The starting design is an antibody Fv set against a YhbY family RNA-binding protein from Erysipelothrix, possibly a single domain of it. All structures and binding outcomes described here are computational estimates, and none has been measured.

Target sequence: MLSNADKKKLRSIAHEEKAIVQIGKNGITDTVLESFENALLAHNLVKINLLKSAPVTTDDVAQVLVDQFSVDVISNVGRVLIVYRYNKEGRIII

Starting design: VH: EVHLLESGGNLVQPGGSLRLSCAASGFLFEYAEMSWVRQAPGKGLEWVSGVGIDEGKTDYADAVKGRFTITRDNSKNTLYLQMNSLRAEDTAIYYCAKKVRINGVKVIDSWGQGTLVTVSS VL: DIQMTQSPSSLSASVGDRVTITCQASQDIGSNLAWYQQKPGKAPELRIYDADTLHTGVPSRFSGSGSGTDFTFTISSLQPEDIATYYCQQSYKSRLTFGPGTKVDIK

Backbone model:
Amino acid sequence: MLSNADKKKLRSIAHEEKAIVQIGKNGITDTVLESFENALLAHNLVKINLLKSAPVTTDDVAQVLVDQFSVDVISNVGRVLIVYRYNKEGRIII
Amino acid sequence: EVHLLESGGNLVQPGGSLRLSCAASGFLFEYAEMSWVRQAPGKGLEWVSGVGIDEGKTDYADAVKGRFTITRDNSKNTLYLQMNSLRAEDTAIYYCAKKVRINGVKVIDSWGQGTLVTVSS
Amino acid sequence: DIQMTQSPSSLSASVGDRVTITCQASQDIGSNLAWYQQKPGKAPELRIYDADTLHTGVPSRFSGSGSGTDFTFTISSLQPEDIATYYCQQSYKSRLTFGPGTKVDIK
């Protein structure tokens, strides 16, 4: 589990990133799970935006990502989630 | 804490049927891919079947295709395996398994205790 | 389907010994390999994924290596609680397949 200092550093890095994954009216589907994995492999720090139409909460999405993808939750504010997964080949190594 | 508890294992004659259940808790069951894995006495692990979060997305090992049916009931947090036309080679401990994705790899991070199915005359 | 083999089928070693188990895939699977430990009478538990990455809470005496078709699992200093059967598992294809297992005992 990342320290509070590590999370603060990651939030600073993520501040300038735009959302890579959006969740809309269909919620979390098998296709969305594949999109999460593809995003985490390409960008080991991922910003996720939930559209107002999404039938799930950011807490639900965060729990799925922790349960299914072994991520650390960096920020969960409003409709925006930021998650990190260590990857030895990743751009961001903490 | 993730918990998986299998039930329904029994002694049955060849050609018979059984339905296995797996009660799940400690995670959002409806968003987890689930599998059944079996282990014959004194033998290794064999993947039997899997289901995605879309209950229509199922897959089966060749040895059980057409005889076994995996289903899920998200309202009851329960995974099922309907086993028909049972054969002696189906004798095994059947494990409920939760799949996860780590760095593009699908692995099983949680297993139940297993339930014993014995197919014998 | 991708077939997995393991060597040896069983071994006995003393406490403190280095133990090495190998696993081979029938085709190139990159690093898409996991190792499970199954203690007697218990369900399997994940120990290593992505060929060389320790799962959370796994002691540092466990390690994995390899890529492509040839993989190795190592216990640097065998402990009594490591008595188990060890299975490799490929995750390159959606139909998971396991190796036949390696039983590890203490002399």

Residues are numbered sequentially along each chain, not by an antibody scheme. The Fv sits on a largely helical surface where acidic and hydrophobic residues mix. In CDR-H1, heavy-chain Leu28 rests on target Gln63, and heavy-chain Tyr31 on target Ile28 and Val64. In CDR-H2, heavy-chain Ile53 covers target Ile28, Thr29, Asp30 and Leu33. CDR-H3 reaches target Glu34, Glu37, Gln68, Phe69 and Arg85, while light-chain Asp52 forms a salt bridge with target Lys88. Each step is compared with the working design, the best found up to that point.

## Step 1: p.Ile102Leu

Heavy-chain Ile102, in CDR-H3, only grazes target Glu37, Ser70 and Arg85. If p.Ile102Leu is made, the starting design is predicted to be outperformed, so the variant becomes the working design. Leu102 lightly touches target Ser70, and so sparse a contact does not explain the gain.

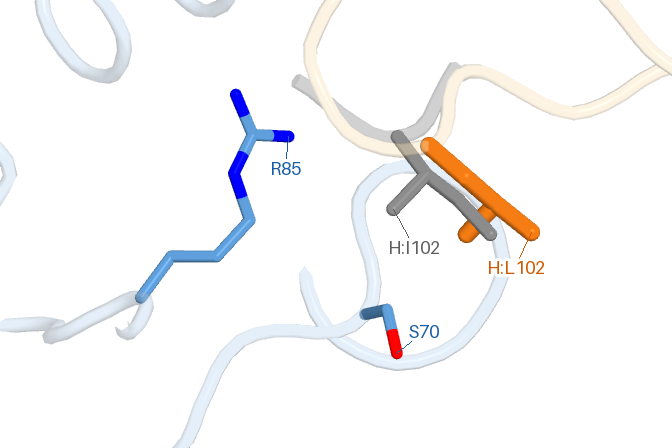
Heavy-chain p.Ile102Leu, with the old side chain in gray, the new one in orange, and target Ser70 and Arg85 in blue. Here and below, any dashes link polar atoms that lie close in one sampled model; the text follows the consensus of the predictions, so the two can differ.

## Step 2: p.Phe27His + p.Leu102Ile

This step replaces heavy-chain Phe27, which brushes target Asp67 from CDR-H1, and reverts heavy-chain Leu102, beside target Ser70. The computed verdict is an impaired binder, and neither mutation is kept. His27 has no stable contact, and Ile102 skims target Ser70 and Arg85. The loss agrees with step 1, although the histidine may also contribute.

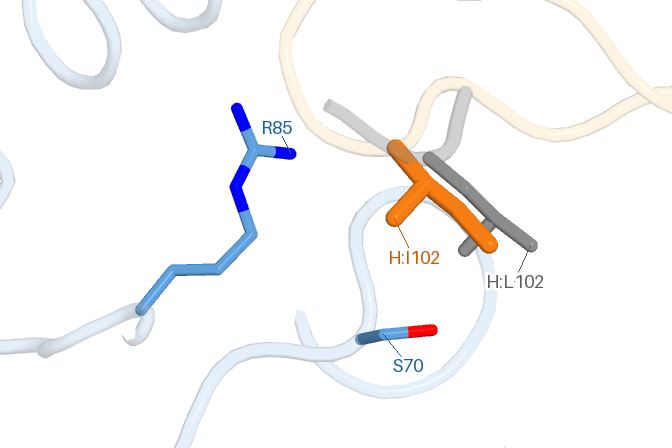
Heavy-chain p.Leu102Ile beside target Ser70 and Arg85.

## Step 3: p.Asp54Tyr

Heavy-chain Asp54, in CDR-H2, hydrogen-bonds through its backbone to target Asp30, despite their like charges. The main point about p.Asp54Tyr is that it weakens the modelled interaction, so it is dropped. Tyr54 lies against target Ile28 and bonds to its backbone, but heavy-chain Ile53 loses its packing against target Ile28 and Thr29 and its bond to Asp30. Unsettling this neighbour probably costs more than relieving the repulsion saves.

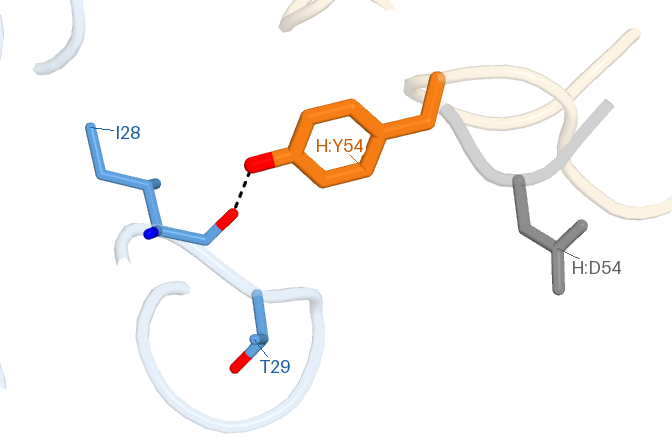
Heavy-chain p.Asp54Tyr near target Ile28 and Thr29, with the old binder superimposed on the new pose.

## Step 4: p.Asp54Glu + p.Arg101Phe

Heavy-chain Asp54, beside target Asp30, now changes together with heavy-chain Arg101 of CDR-H3, which forms a salt bridge with target Glu34 and lies on Leu33, Glu37 and Phe69. With both mutations, predicted affinity increases, and both enter the working design.

Phe101 gives up the salt bridge but covers all four target residues and retains a backbone bond to target Gln68. Glu54 rests on target Thr29 and Asp30 and adds a bond to the latter's backbone, while new contacts form around target Asp67. The ring plausibly suits the hydrophobic patch, but neither mutation can be credited alone.

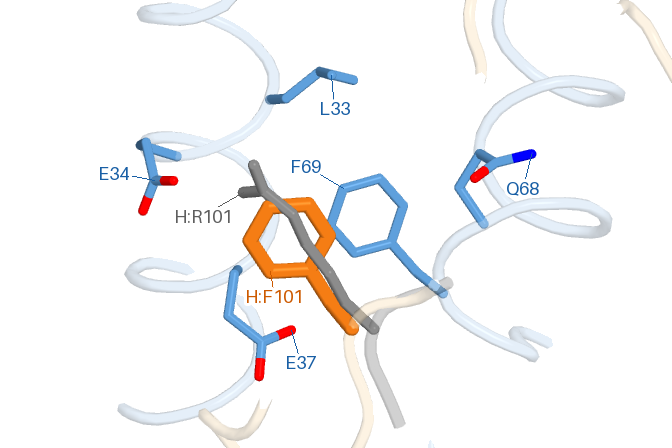
Heavy-chain p.Arg101Phe among target Leu33, Glu34, Glu37, Gln68 and Phe69.

## Step 5: p.Gly104Leu

Heavy-chain Gly104, in CDR-H3, makes a backbone hydrogen bond to target Glu37. If leucine is put there, the working design is predicted to remain by far the better binder. The variant cannot be placed reliably on the target. The loop may need glycine's small size or backbone freedom.

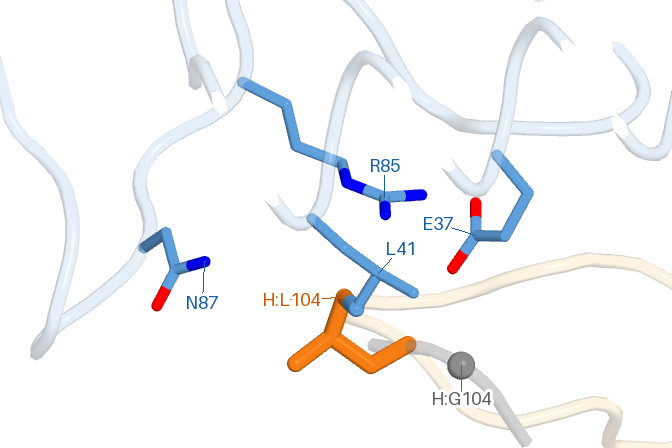
Heavy-chain p.Gly104Leu with target Glu37, Leu41, Arg85 and Asn87.

## Step 6: p.Phe101Asp

Aspartate replaces heavy-chain Phe101, which spans target Leu33, Glu34, Glu37 and Phe69. The predicted verdict is a severely impaired binder, and phenylalanine stays. No dependable binding geometry emerges. The likely reason is that aspartate removes hydrophobic surface while bringing negative charge close to two glutamates.

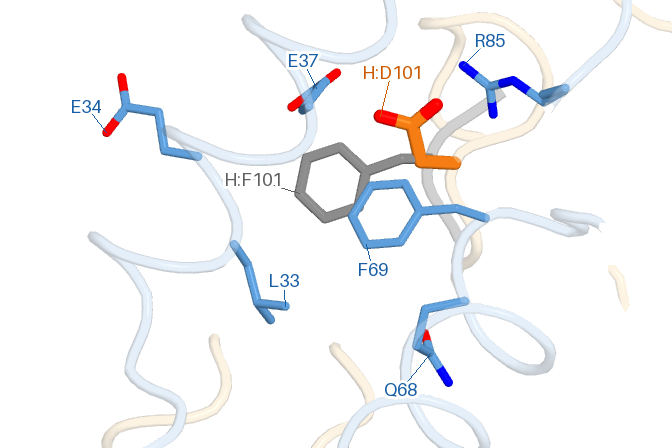
Heavy-chain p.Phe101Asp with target Leu33, Glu34, Glu37, Gln68, Phe69 and Arg85.

## Step 7: p.Glu54Thr + p.Gly104Arg

Heavy-chain Glu54 contacts target Thr29 and Asp30, and heavy-chain Gly104 bonds to target Glu37. Mutating them to threonine and arginine weakens the predicted interaction, so the pair is discarded. Thr54 hydrogen-bonds to target Asp30 without the former packing. Arg104 keeps the backbone bond and reaches target Leu41, but heavy-chain Phe101 leaves target Leu33. Lost packing may outweigh charges better suited to this acidic surface, though the two effects cannot be separated.

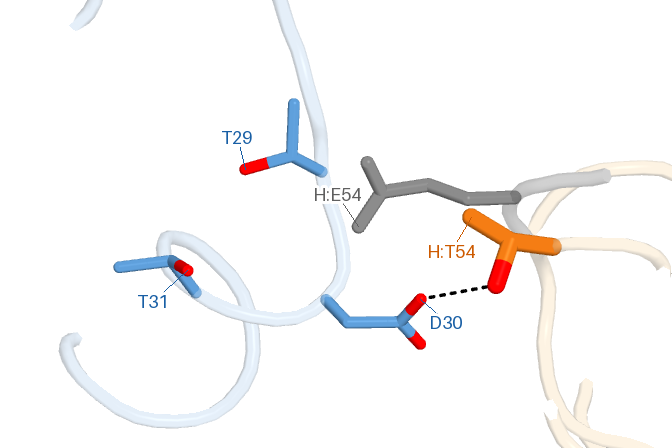
Heavy-chain p.Glu54Thr beside target Thr29, Asp30 and Thr31.

## Step 8: p.Gly52Val + p.Phe101Val

Valines replace heavy-chain Gly52, which just reaches target Asp30 from CDR-H2, and heavy-chain Phe101, over target Leu33, Glu34, Glu37 and Phe69. In this event, affinity is expected to fall sharply, and the working design stands. Val52 presses on target Asp30, while Val101 no longer reaches target Leu33 or Glu34. Heavy-chain Ile53 also loses target Ile28 and Leu33. Crowding in one loop and too little bulk in the other could both be responsible.

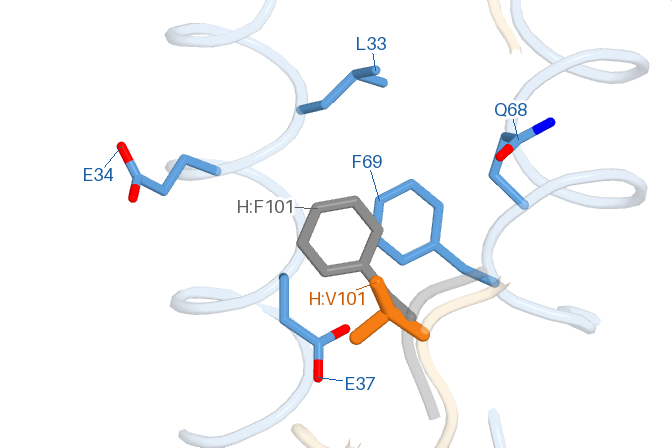
Heavy-chain p.Phe101Val among target Leu33, Glu34, Glu37, Gln68 and Phe69.

## Step 9: p.Leu28Gly + p.Val100Asn

Heavy-chain Leu28 rests on target Gln63 and bonds through its backbone to target Asp67, while heavy-chain Val100, in CDR-H3, meets target Gln68. If both mutations go ahead, the working design is predicted to bind much better than the variant, and it is retained. The variant has no trustworthy placement. Removing two nonpolar contacts is a plausible cause, with the share of each unknown.

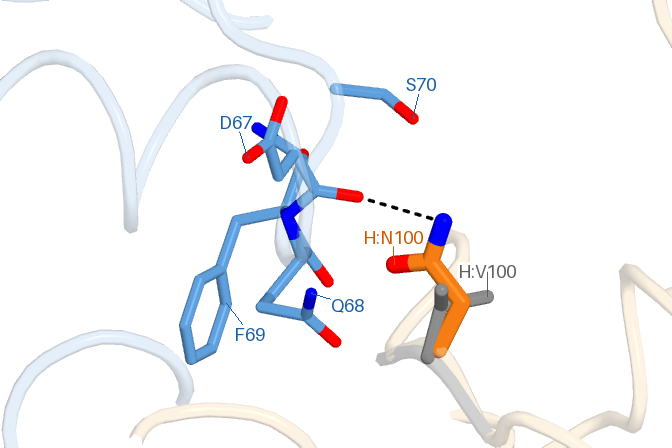
Heavy-chain p.Val100Asn near target Asp67, Gln68, Phe69 and Ser70.

## Step 10: p.Val107Ile

Heavy-chain Val107, in CDR-H3, has no persistent contact with the target. For the isoleucine variant, the computed verdict is a roughly equivalent binder, and valine is kept. Ile107 is similarly unengaged, which probably explains why its extra carbon matters little.

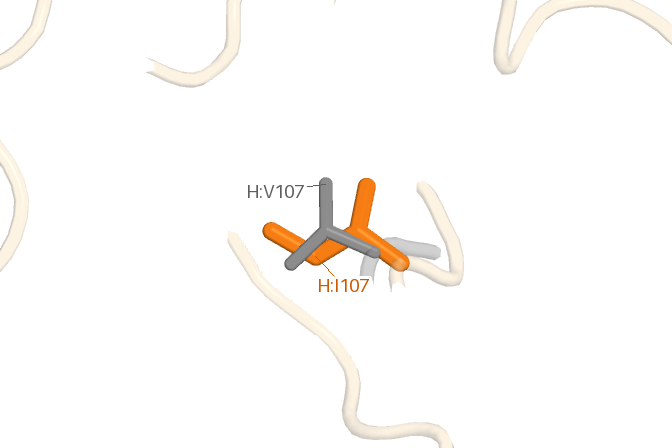
Heavy-chain p.Val107Ile, with no target residue near enough to be drawn.

## Step 11: p.Leu102Tyr

Heavy-chain Leu102 sits at the fringe of target Glu37, Ser70 and Arg85. The essential finding for p.Leu102Tyr is a weaker modelled interaction, so leucine remains. Tyr102 settles against target Ser70, and the contacts around target Asp67 rearrange. Heavy-chain Phe27 and Leu28 release it, heavy-chain Lys98 trades a hydrogen bond for a salt bridge, and heavy-chain Asp109 brings a like charge near. The larger ring may shift the loops unfavorably.

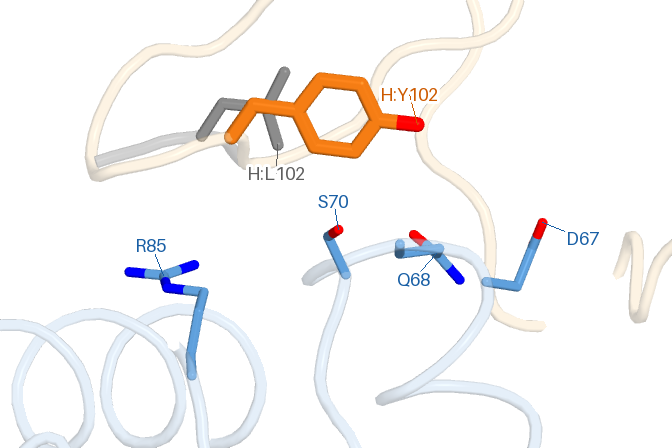
Heavy-chain p.Leu102Tyr with target Asp67, Gln68, Ser70 and Arg85.

## Step 12: p.Gly104Ser

Heavy-chain Gly104, bonded through its backbone to target Glu37, receives a small polar side chain. With p.Gly104Ser, affinity is expected to decrease, and glycine is retained. Ser104 loses the bond and only brushes that glutamate. Since even serine is penalized, backbone conformation may matter here as well as space.

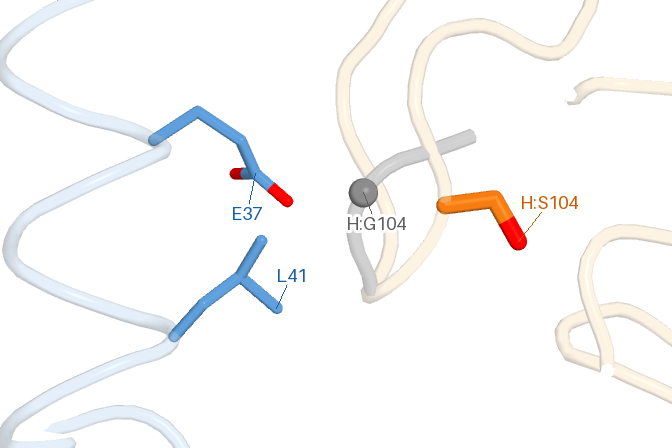
Heavy-chain p.Gly104Ser beside target Glu37 and Leu41.

## Step 13: p.Gly26Ile + p.Gly104Ile

Isoleucines replace heavy-chain Gly26, which grazes target Asp67 from CDR-H1, and heavy-chain Gly104, the partner of target Glu37. If both are introduced, the working design stays far ahead in predicted binding. Ile26 finds no lasting contact, and heavy-chain Phe27 and Leu28 lose target Asp67. Ile104 preserves the backbone bond and meets target Leu41. Branched side chains may strain either loop, consistent with the earlier results at position 104.

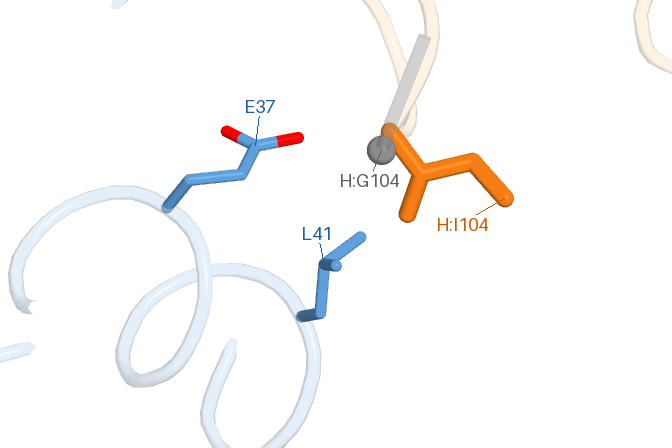
Heavy-chain p.Gly104Ile beside target Glu37 and Leu41.

## Step 14: p.Asn103Arg

Heavy-chain Asn103, in CDR-H3, lightly touches target Glu37, Leu41 and Arg85. The predicted verdict on arginine is an impaired binder, which is not carried forward. Arg103 makes the same faint contacts, with no salt bridge to target Glu37. Heavy-chain Phe27 and Leu28 lose target Asp67, although heavy-chain Lys98 gains a salt bridge to it. Proximity to the positive target Arg85 may be unfavorable, but the contacts give no clear explanation.

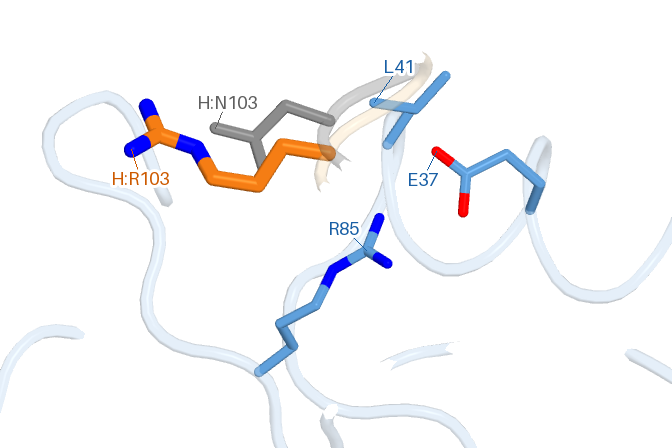
Heavy-chain p.Asn103Arg near target Glu37, Leu41 and Arg85.

## Step 15: p.Ile53His

Heavy-chain Ile53 covers target Ile28, Thr29, Asp30 and Leu33, with a backbone bond to Asp30. What matters about p.Ile53His is that it weakens the computed interaction, so isoleucine stays. His53 exchanges packing against target Ile28 for a bond to its backbone. Both its own backbone and that of heavy-chain Glu54 lose their bonds to target Asp30, and heavy-chain Phe101 leaves target Leu33. A polar ring probably fits this hydrophobic patch less well.

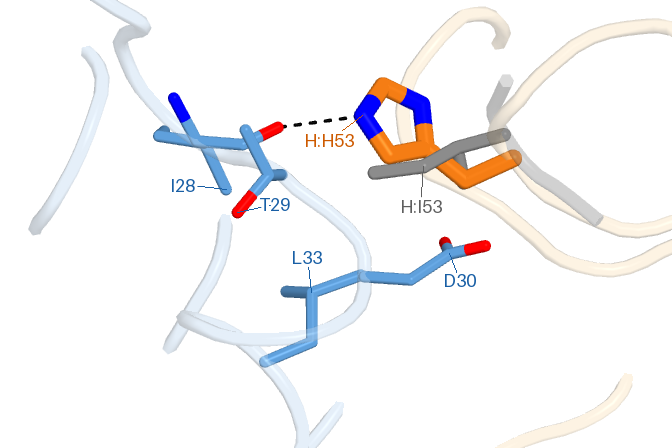
Heavy-chain p.Ile53His against target Ile28, Thr29, Asp30 and Leu33.

## Step 16: p.Glu33Gln

Heavy-chain Glu33, in CDR-H1, holds a negative charge close to target Asp30 and Glu34. In the event of p.Glu33Gln, affinity is predicted to increase, and the mutation joins the working design. Gln33 hydrogen-bonds to target Asp30 and rests on Leu33. Heavy-chain Tyr31 and Asn103 gain bonds to target Gln68 and Arg85 respectively, while contacts with target Asp67 are lost. The amide probably helps by replacing a repelled charge with a hydrogen-bond donor of similar shape.

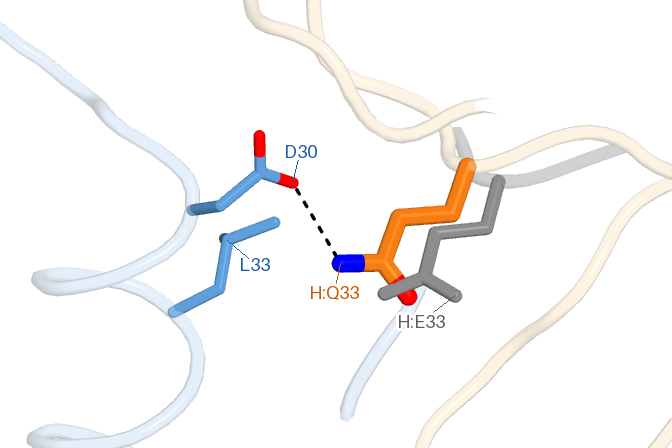
Heavy-chain p.Glu33Gln beside target Asp30 and Leu33.

## The resulting design and the target's preferences

The best design overall carries heavy-chain p.Glu33Gln + p.Asp54Glu + p.Arg101Phe + p.Ile102Leu. It is predicted to bind far better than the starting design, with moderate confidence in the modelled interface.

Final design: VH: EVHLLESGGNLVQPGGSLRLSCAASGFLFEYAQMSWVRQAPGKGLEWVSGVGIEEGKTDYADAVKGRFTITRDNSKNTLYLQMNSLRAEDTAIYYCAKKVFLNGVKVIDSWGQGTLVTVSS VL: DIQMTQSPSSLSASVGDRVTITCQASQDIGSNLAWYQQKPGKAPELRIYDADTLHTGVPSRFSGSGSGTDFTFTISSLQPEDIATYYCQQSYKSRLTFGPGTKVDIK

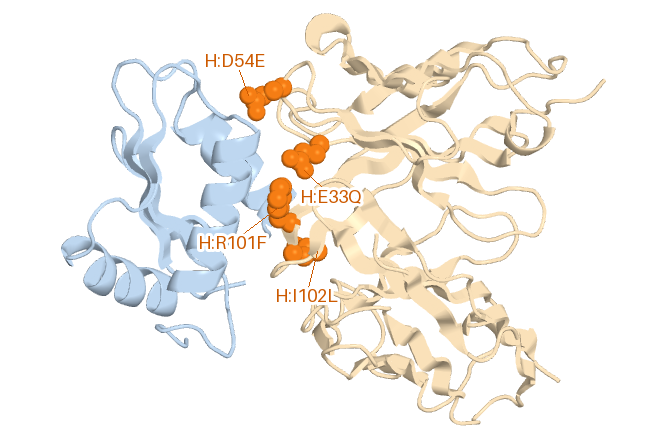
The whole final complex, with the target in pale blue, the binder in pale orange, and side chains that differ from the start as orange spheres.

The predictions favor a hydrophobic centre, with aliphatic heavy-chain Ile53 and aromatic Phe101 covering target Ile28, Leu33 and Phe69. Heavy-chain Leu28, Tyr31 and Val100 extend the packing, and CDR-H3 backbone bonds hold target Glu37, Gln68 and Arg85. Near target Asp30 and Glu34, a neutral amide is favored at heavy-chain position 33. Yet the best design keeps an acid at heavy-chain position 54, suggesting that removing a like charge pays only when packing survives.

In heavy-chain CDR-H3, the predictions prefer leucine to isoleucine or tyrosine at 102, asparagine to arginine at 103, and glycine to everything tried at 104. They argue against an acid at 101, and probably a small side chain there too, and against histidine at 53 or tyrosine at 54 in CDR-H2. Above all, they discourage adding a contact at the expense of the central packing.